A leucine sits on a loop of a DUF2513 domain-containing protein from Pseudomonas, a greasy side chain beside helices rich in charged residues. That loop and those helices are the target site for the nanobody (VHH) designs compared here. Every structure and binding outcome below comes from computation, and none has been measured.

The target sequence: MFRDLKLVKRVLIWLEENSPLSGVRRDELREGLLVTVSDSASFDYQLDLLTGGGFVRREPSLAGSDCFKLTWSGHDLLDRLNKES

The starting binder: EVQLVESGGRLVRTGGSLRLSCAASGRSISTFTMGWFRQAPGKEREVVAAIQAKYGEPWHADFVKGRFTISRDNAKNTVYLQMNSLKPEDTAVYYCAAAQYDPSSSSVNLYWGQGTQVTVSS

The two are predicted to dock like this:
Amino acid sequence: MFRDLKLVKRVLIWLEENSPLSGVRRDELREGLLVTVSDSASFDYQLDLLTGGGFVRREPSLAGSDCFKLTWSGHDLLDRLNKES
Amino acid sequence: EVQLVESGGRLVRTGGSLRLSCAASGRSISTFTMGWFRQAPGKEREVVAAIQAKYGEPWHADFVKGRFTISRDNAKNTVYLQMNSLKPEDTAVYYCAAAQYDPSSSSVNLYWGQGTQVTVSS
């Protein structure tokens, strides 16, 4: 699987638009982006890359599903991607 | 509480062009991610294109890239799919979709239209 900067940008935009302070679950993000089951492996890969790079932070929730939210670096990355498009 | 009605689907010849419209009512779609899906007989429904709310950032599936263009007009509460260089493989029912995140319920509400038939002849 490859890094997909277009999908990365979509994820970052969505999180900036919609994420509450507590973050959002992976399935909320996937559904909110209209990612289908057939595309979900690439979506998961991009989200894992963003998390591992410190652009998105994964936090545990009481429901047992992790929540995701932008970090300062994630906002900076989105700002850079917006300038380059 | 949002209703989506697609229109514009018809029979066209290979290489032709068509514009689909999706009129929304009940609520403004200005904060929704909007998309077009299609489903050919015996196939799973697949995403064709999506357009995000805040920046209007479009996305197109690879199989339509360069041929189809999604756009939105929030003043008219309408989303479009411009389809150029049509192929018989594009024959399907095309559905408009809207995704609204509701932070109060921590859920995504998905809304679907009834679909509009596009048929591309040889």
């Amino acid at each position: 699987m490859f890094r997909d900067l277009k999908l990365v940008k979509r994820v970052l935009i969505w999180l900036e638009e919609n994420s509450p302070l507590s973050g959002v679950r992976r399935d909320e993000l996937r559904e909110g982006l209209l990612v289908t089951v057939s595309d979900s492996a690439s979506f998961d890969y991009q989200l894992d890359l963003l998390t591992g790079g410190g652009f998105v932070r994964r936090e545990p929730s009481l429901a047992g599903s992790d929540c995701f939210k932008l970090t300062w670096s994630g906002h900076d990355l989105l700002d850079r991607l917006n300038k380059e498009s | 509480e949002v209703q989506l009605v697609e229109s514009g689907g018809r029979l066209v010849r290979t290489g032709g062009s068509l514009r689909l419209s999706c009129a929304a009512s009940g609520r403004s779609i200005s904060t929704f991610t909007m998309g077009w899906f299609r489903q050919a007989p015996g196939k799973e429904r697949e995403v064709v294109a999506a357009i995000q709310a805040k920046y209007g950032e479009p996305w197109h599936a690879d199989f339509v890239k360069g041929r189809f263009t999604i756009s939105r007009d929030n003043a008219k509460n309408t989303v479009y799919l411009q389809m150029n260089s049509l192929k018989p493989e594009d024959t399907a029912v095309y559905y408009c979709a809207a995704a609204q995140y509701d932070p109060s319920s921590s859920s995504v509400n998905l809304y679907w239209g009834q679909g509009t038939q596009v048929t591309v002849s040889s």

Residues are numbered sequentially along each chain, without an antibody numbering scheme. In the starting model, the target's loop leucine, Leu34, lies against binder Thr33, Phe37 and Ala99. The binder's CDR2 loop runs along the target helix bearing Lys9, Arg10, Ile13, Glu16 and Glu17, while CDR3 covers target Trp14 and the stretch from Glu28 to Gly32. Each design is built on and compared with the best one so far, called the parent.

Changing binder Ala50 to Leu makes the predicted interaction much weaker than the parent's. This CDR2 alanine only grazes target Arg10 and Leu33. With leucine the binder cannot be placed reliably, so the idea that extra bulk crowds this version of the interface remains an inference.

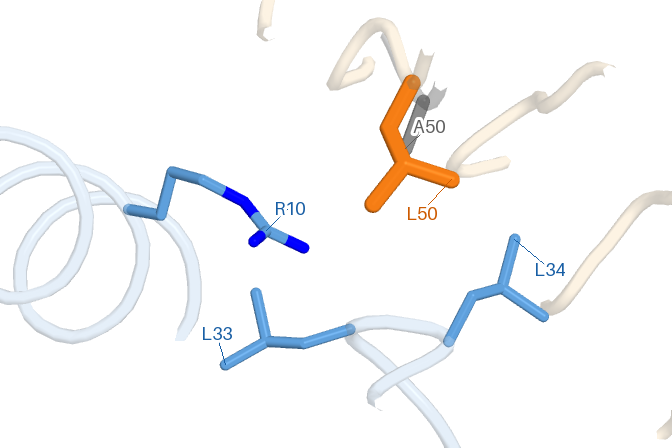
Ala50 to Leu, with the old side chain in gray, the new one in orange, and target Arg10, Leu33 and Leu34 in blue. Throughout, dashed lines are the polar contacts of just the one model drawn; the discussion ignores those that don't recur across predictions.

If the binder takes on Val108 to His, its engagement with the target will likely be impaired. The CDR3 valine rests against target Glu28, Glu31 and Gly32. The variant has no dependable pose, but a compact side chain may fit this stretch of helix better than a broad, polar ring.

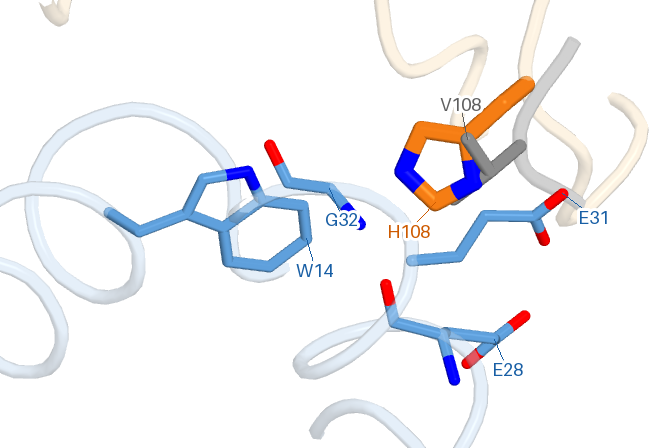
Val108 to His, with target Trp14, Glu28, Glu31 and Gly32.

Benchmarked against the parent, the Lys54 to Arg design ranks about equally for predicted binding. In CDR2, lysine forms a salt bridge with target Glu16. Arginine loses it but keeps the packing and backbone hydrogen bond to target Glu17, which suggests that this particular bridge is dispensable. The parent keeps lysine.

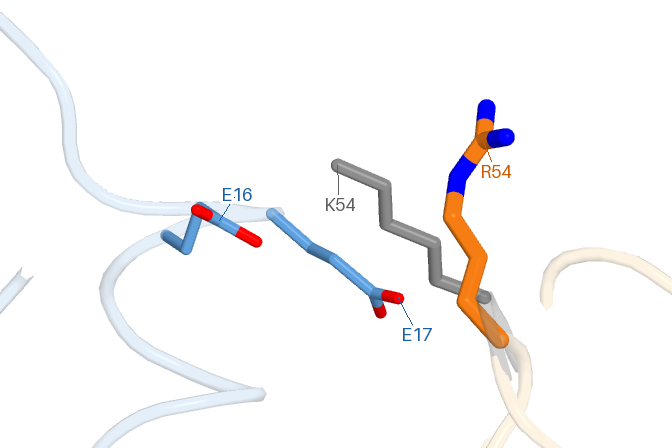
Lys54 to Arg, beside target Glu16 and Glu17.

When Ser107 to Lys is introduced into the parent, predicted binding improves greatly. The CDR3 serine scarcely reaches target Glu28, whereas the longer, positive lysine lies against it and forms a salt bridge, a plausible source of the gain. Binder Val108 also picks up a backbone hydrogen bond to that glutamate, while binder Tyr101 loses touch with it. This design becomes the parent.

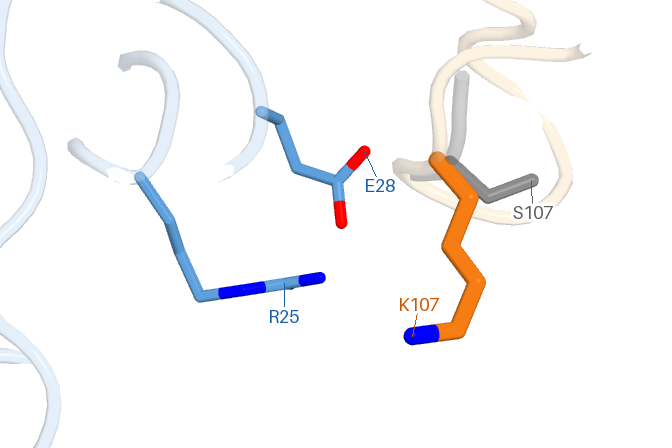
Ser107 to Lys, near target Arg25 and Glu28.

Relative to this parent, Ala99 to Arg makes the modelled interaction much weaker. The small CDR3 alanine sits against target Gly32 and Leu34. No trustworthy pose emerges with arginine, probably because that space cannot hold a long, charged side chain.

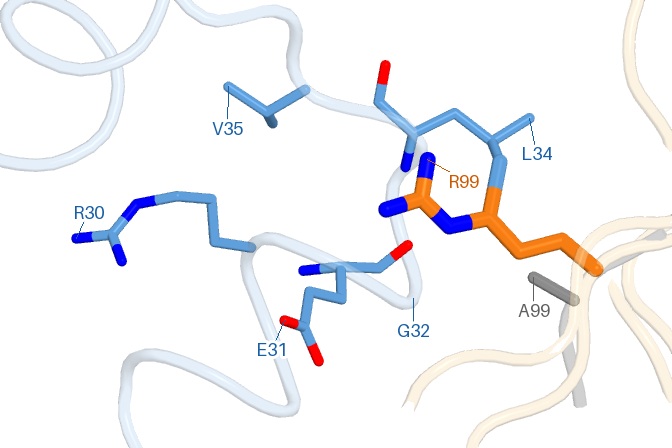
Ala99 to Arg, with target Arg30, Glu31, Gly32, Leu34 and Val35.

With Gln52 to Met in CDR2, the binder's engagement is expected to be enhanced. Glutamine leans on target Arg10 and hydrogen bonds to it, including to its backbone. Methionine gives up those bonds and nestles among target Arg10, Ile13, Trp14 and Leu33. This largely hydrophobic patch seems to prefer a flexible, nonpolar partner, and Met52 is carried forward.

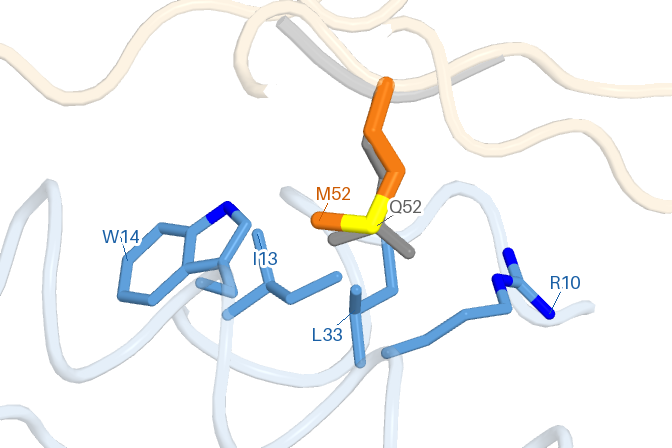
Gln52 to Met, among target Arg10, Ile13, Trp14 and Leu33.

The Pro58 to Lys design ranks about level with the parent for predicted binding. Neither residue makes lasting contact with the target from this CDR2 position. Elsewhere, binder Tyr55 gains packing against target Asn82 and binder Lys54 loses its packing against target Glu17. The parent is unchanged.

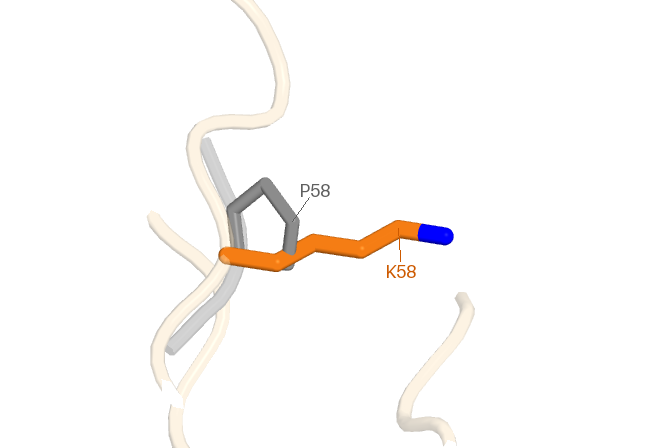
Pro58 to Lys, with no target residue close enough to draw.

When Lys54 to Ala and Tyr101 to Val enter the parent together, predicted binding declines sharply. The lysine had engaged target Glu16 and Glu17, and the CDR3 tyrosine had spread over target Trp14, Asn18, Pro20 and Val24. Both replacements have less reach, but the variant's pose is uncertain and the loss cannot be assigned to either alone.

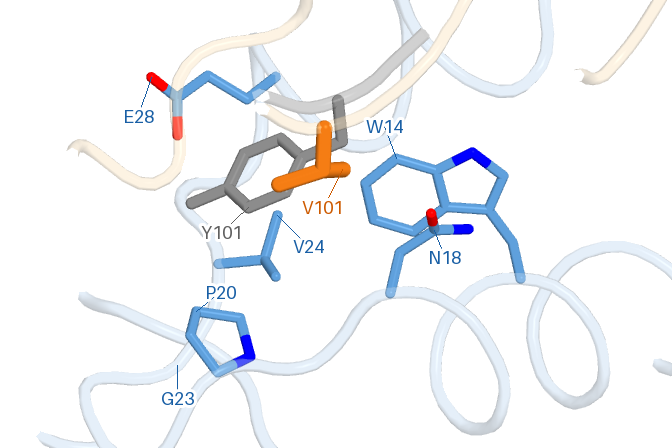
Tyr101 to Val, with target residues including Trp14, Asn18, Pro20 and Val24.

Compared with the parent, Thr33 to Ile makes the computed interaction far weaker. This CDR1 threonine touches target Leu34, and in the starting model it also hydrogen bonds to the backbone of target Gly32. Isoleucine adds bulk and removes the hydroxyl. Either could matter, and there is no reliable pose to tell them apart.

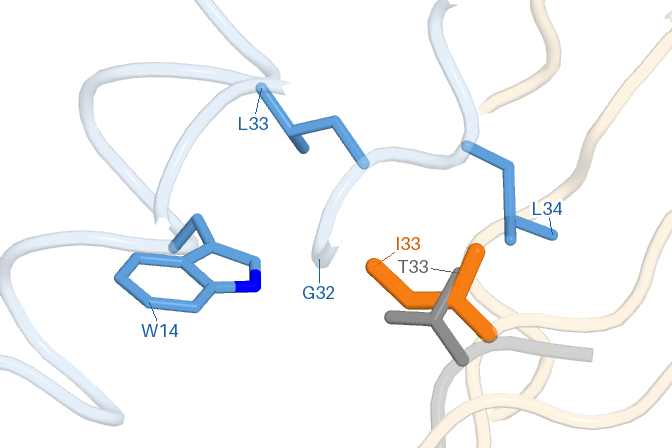
Thr33 to Ile, near target Trp14, Gly32, Leu33 and Leu34.

If the binder takes on Trp59 to Glu in CDR2, its engagement is predicted to be severely impaired. Both residues lie against target Arg10, but binder Tyr55 loses its hydrogen bond to target Glu16, and binder Glu57 loses contact with target Ile13. An acid beside an arginine looks attractive, yet the broad indole ring appears to provide support that opposite charge cannot replace.

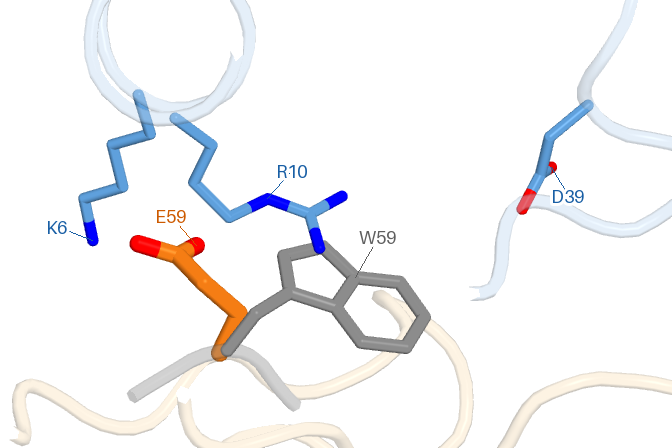
Trp59 to Glu, with target Lys6, Arg10 and Asp39.

Set against the parent, the Gly35 to Leu design ranks far lower for predicted binding. From CDR1, leucine presses on target Leu34, which glycine only brushed. However, binder Thr33 and Phe37 both lose Leu34, and binder Val47 loses target Thr36. The new side chain seems to wedge the target loop away from its other partners.

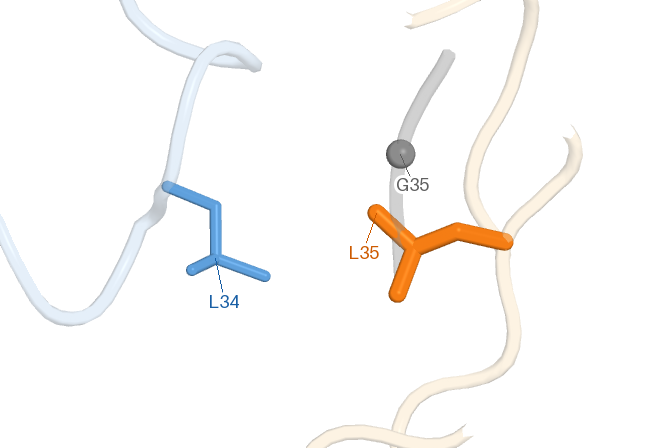
Gly35 to Leu, next to target Leu34.

When Ala50 to Leu is introduced into the current parent, predicted binding improves. Alanine made only glancing contact with target Arg10, Leu33 and Leu34, while leucine settles against Leu34. Binder Lys54 regains its backbone hydrogen bond to target Glu17, and binder Trp59 reaches target Lys6. The same substitution fared very badly before Lys107 and Met52 were present, so its value evidently depends on the surrounding sequence, though which of those matters is unresolved. Leu50 joins the parent.

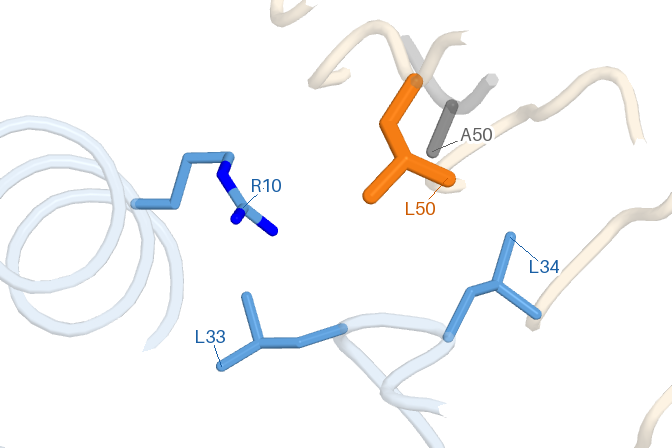
Ala50 to Leu, alongside target Arg10, Leu33 and Leu34.

Relative to the parent, Lys107 to Asp with Val108 to Pro makes the predicted interaction much weaker. In this parent, Lys107 sits near the like-charged target Arg25, while Val108 contacts target Glu28, Glu31 and Gly32. Aspartate might repel Glu28, and proline, lacking a backbone NH, might break valine's hydrogen bond to it. With paired substitutions and no dependable pose, both explanations are tentative.

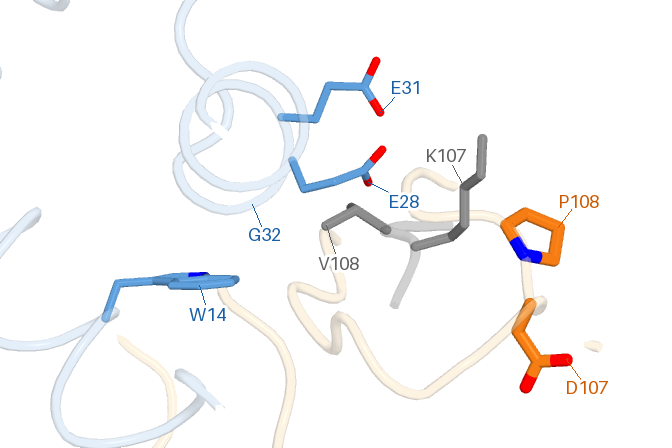
Val108 to Pro and Lys107 to Asp, laid onto the parent's pose, with target Trp14, Glu28, Glu31 and Gly32.

With Lys54 to Leu, the binder's engagement is expected to suffer heavily. Leucine touches target Ile13 and Glu17, but the salt bridge to Glu16 and the backbone hydrogen bond to Glu17 disappear. Since arginine was tolerated without that bridge, the likelier need is for a long, positive side chain near these acids.

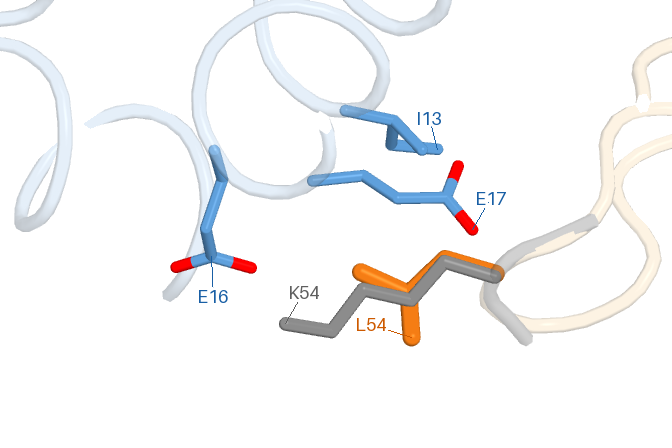
Lys54 to Leu, with target Ile13, Glu16 and Glu17.

The design combining Gly56 to Asp and Pro58 to Lys ranks above the parent for predicted binding. Neither CDR2 position holds a steady target contact before or after. Binder Leu110 gains contact with target Glu31, while binder Lys54 loses its backbone hydrogen bond to target Glu17 and binder Tyr101 leaves target Pro20. These shifts do not explain the gain. Lys58 alone was neutral in an earlier parent and Asp56 is untested alone, so they share the credit and both go forward.

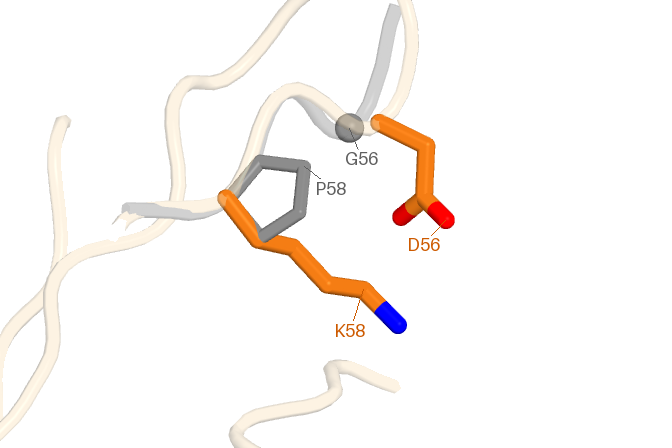
Gly56 to Asp and Pro58 to Lys, with no target residue near enough to show.

When Glu57 to Tyr is made in the parent's CDR2, modelled binding declines. Tyrosine still lies against target Lys9 and Ile13 and adds Arg10, but cannot form glutamate's salt bridge with Lys9. Binder Thr33 also loses its hydrogen bond to target Gly32, and binder Met52 and Tyr55 lose target Leu33 and Asn82, respectively. Lost charge and added bulk may both contribute.

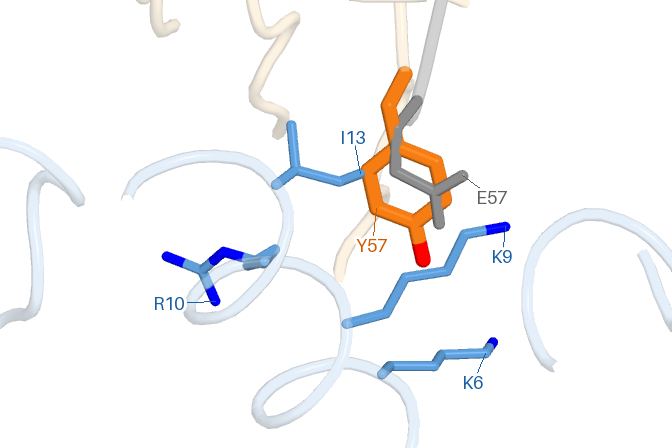
Glu57 to Tyr, with target Lys6, Lys9, Arg10 and Ile13.

Changing binder Lys107 to Arg makes the predicted interaction neither stronger nor weaker. Both side chains rest on target Glu28, though arginine also comes near the positive target Arg25. Either long, basic residue seems to serve, and lysine stays.

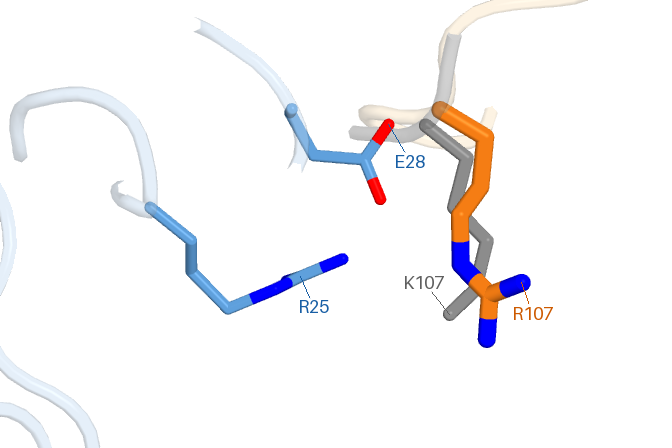
Lys107 to Arg, near target Arg25 and Glu28.

If the binder takes on Tyr101 to His, its engagement is expected to be preserved. The smaller ring keeps contact with target Trp14 and Asn18 and adds a hydrogen bond to target Glu28. That gain may be offset as binder Val108 loses its own bond to Glu28 and binder Leu110 leaves target Glu31. The parent retains tyrosine.

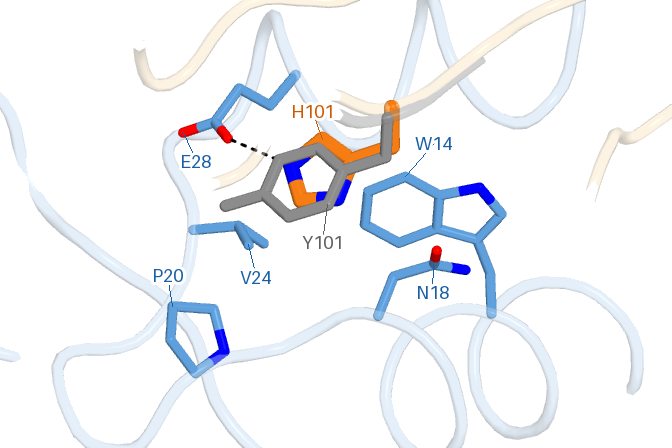
Tyr101 to His, with target Trp14, Asn18, Pro20, Val24 and Glu28.

Benchmarked against the parent, the Glu57 to Asp design ranks about equally for predicted binding. The shorter acid keeps the salt bridge with target Lys9 and the packing against Lys9 and Ile13, suggesting that charge matters more here than exact length. Glutamate remains.

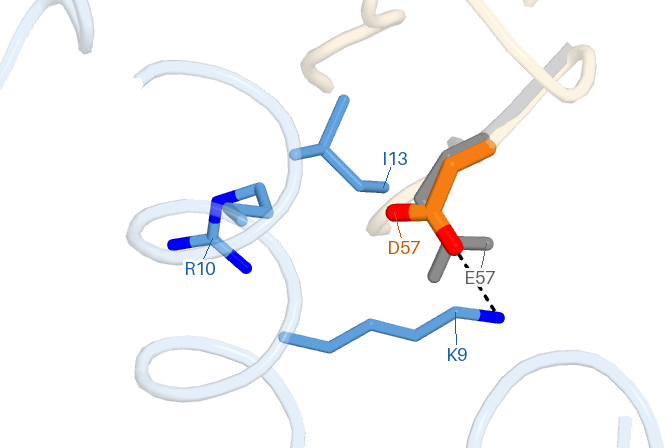
Glu57 to Asp, with target Lys9, Arg10 and Ile13.

The best design overall carries Ala50 to Leu, Gln52 to Met, Gly56 to Asp, Pro58 to Lys and Ser107 to Lys. It ranks far above the start for predicted binding, and its interface is modelled with confidence.

Its sequence: EVQLVESGGRLVRTGGSLRLSCAASGRSISTFTMGWFRQAPGKEREVVALIMAKYDEKWHADFVKGRFTISRDNAKNTVYLQMNSLKPEDTAVYYCAAAQYDPSSSKVNLYWGQGTQVTVSS

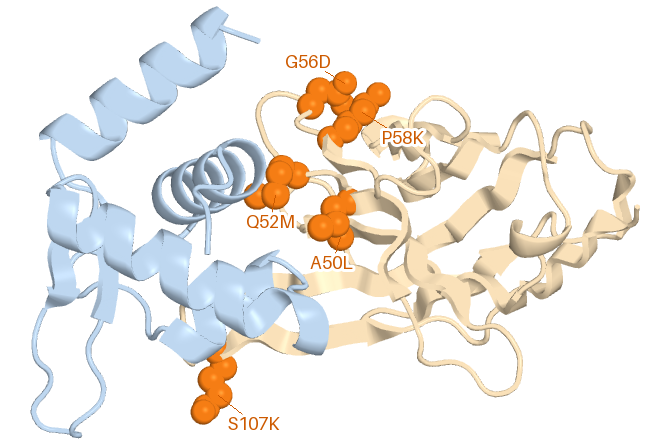
The final complex, with the target in pale blue, the binder in pale orange and the side chains that differ from the start as orange spheres.

The predictions favor a binder that surrounds target Leu34 without crowding it. Binder Thr33, Phe37 and Ala99 line that site, and the larger residues tried at 33, 35 and 99 all cost heavily. Leucine at 50 helps, but only in the parent that already has Met52 and Lys107. Along the helices, the models favor a nonpolar methionine at binder position 52 against target Ile13, Trp14 and Leu33, tryptophan at 59 over target Arg10, a tyrosine or histidine ring at 101 against target Trp14 and Asn18, and a compact valine at 108 beside target Gly32.

Around that packing, the predictions favor complementary charge: lysine or arginine at binder position 54 near target Glu16 and Glu17, the same at 107 near target Glu28, and either acid at 57 facing target Lys9. Binder Asp56 and Lys58 help as a pair, for reasons the contacts leave open. The changes to avoid are trading the charge at 54 or 57 for uncharged bulk, replacing the tryptophan at 59 with an acid, and filling the tight spaces that the target's leucine loop appears to need.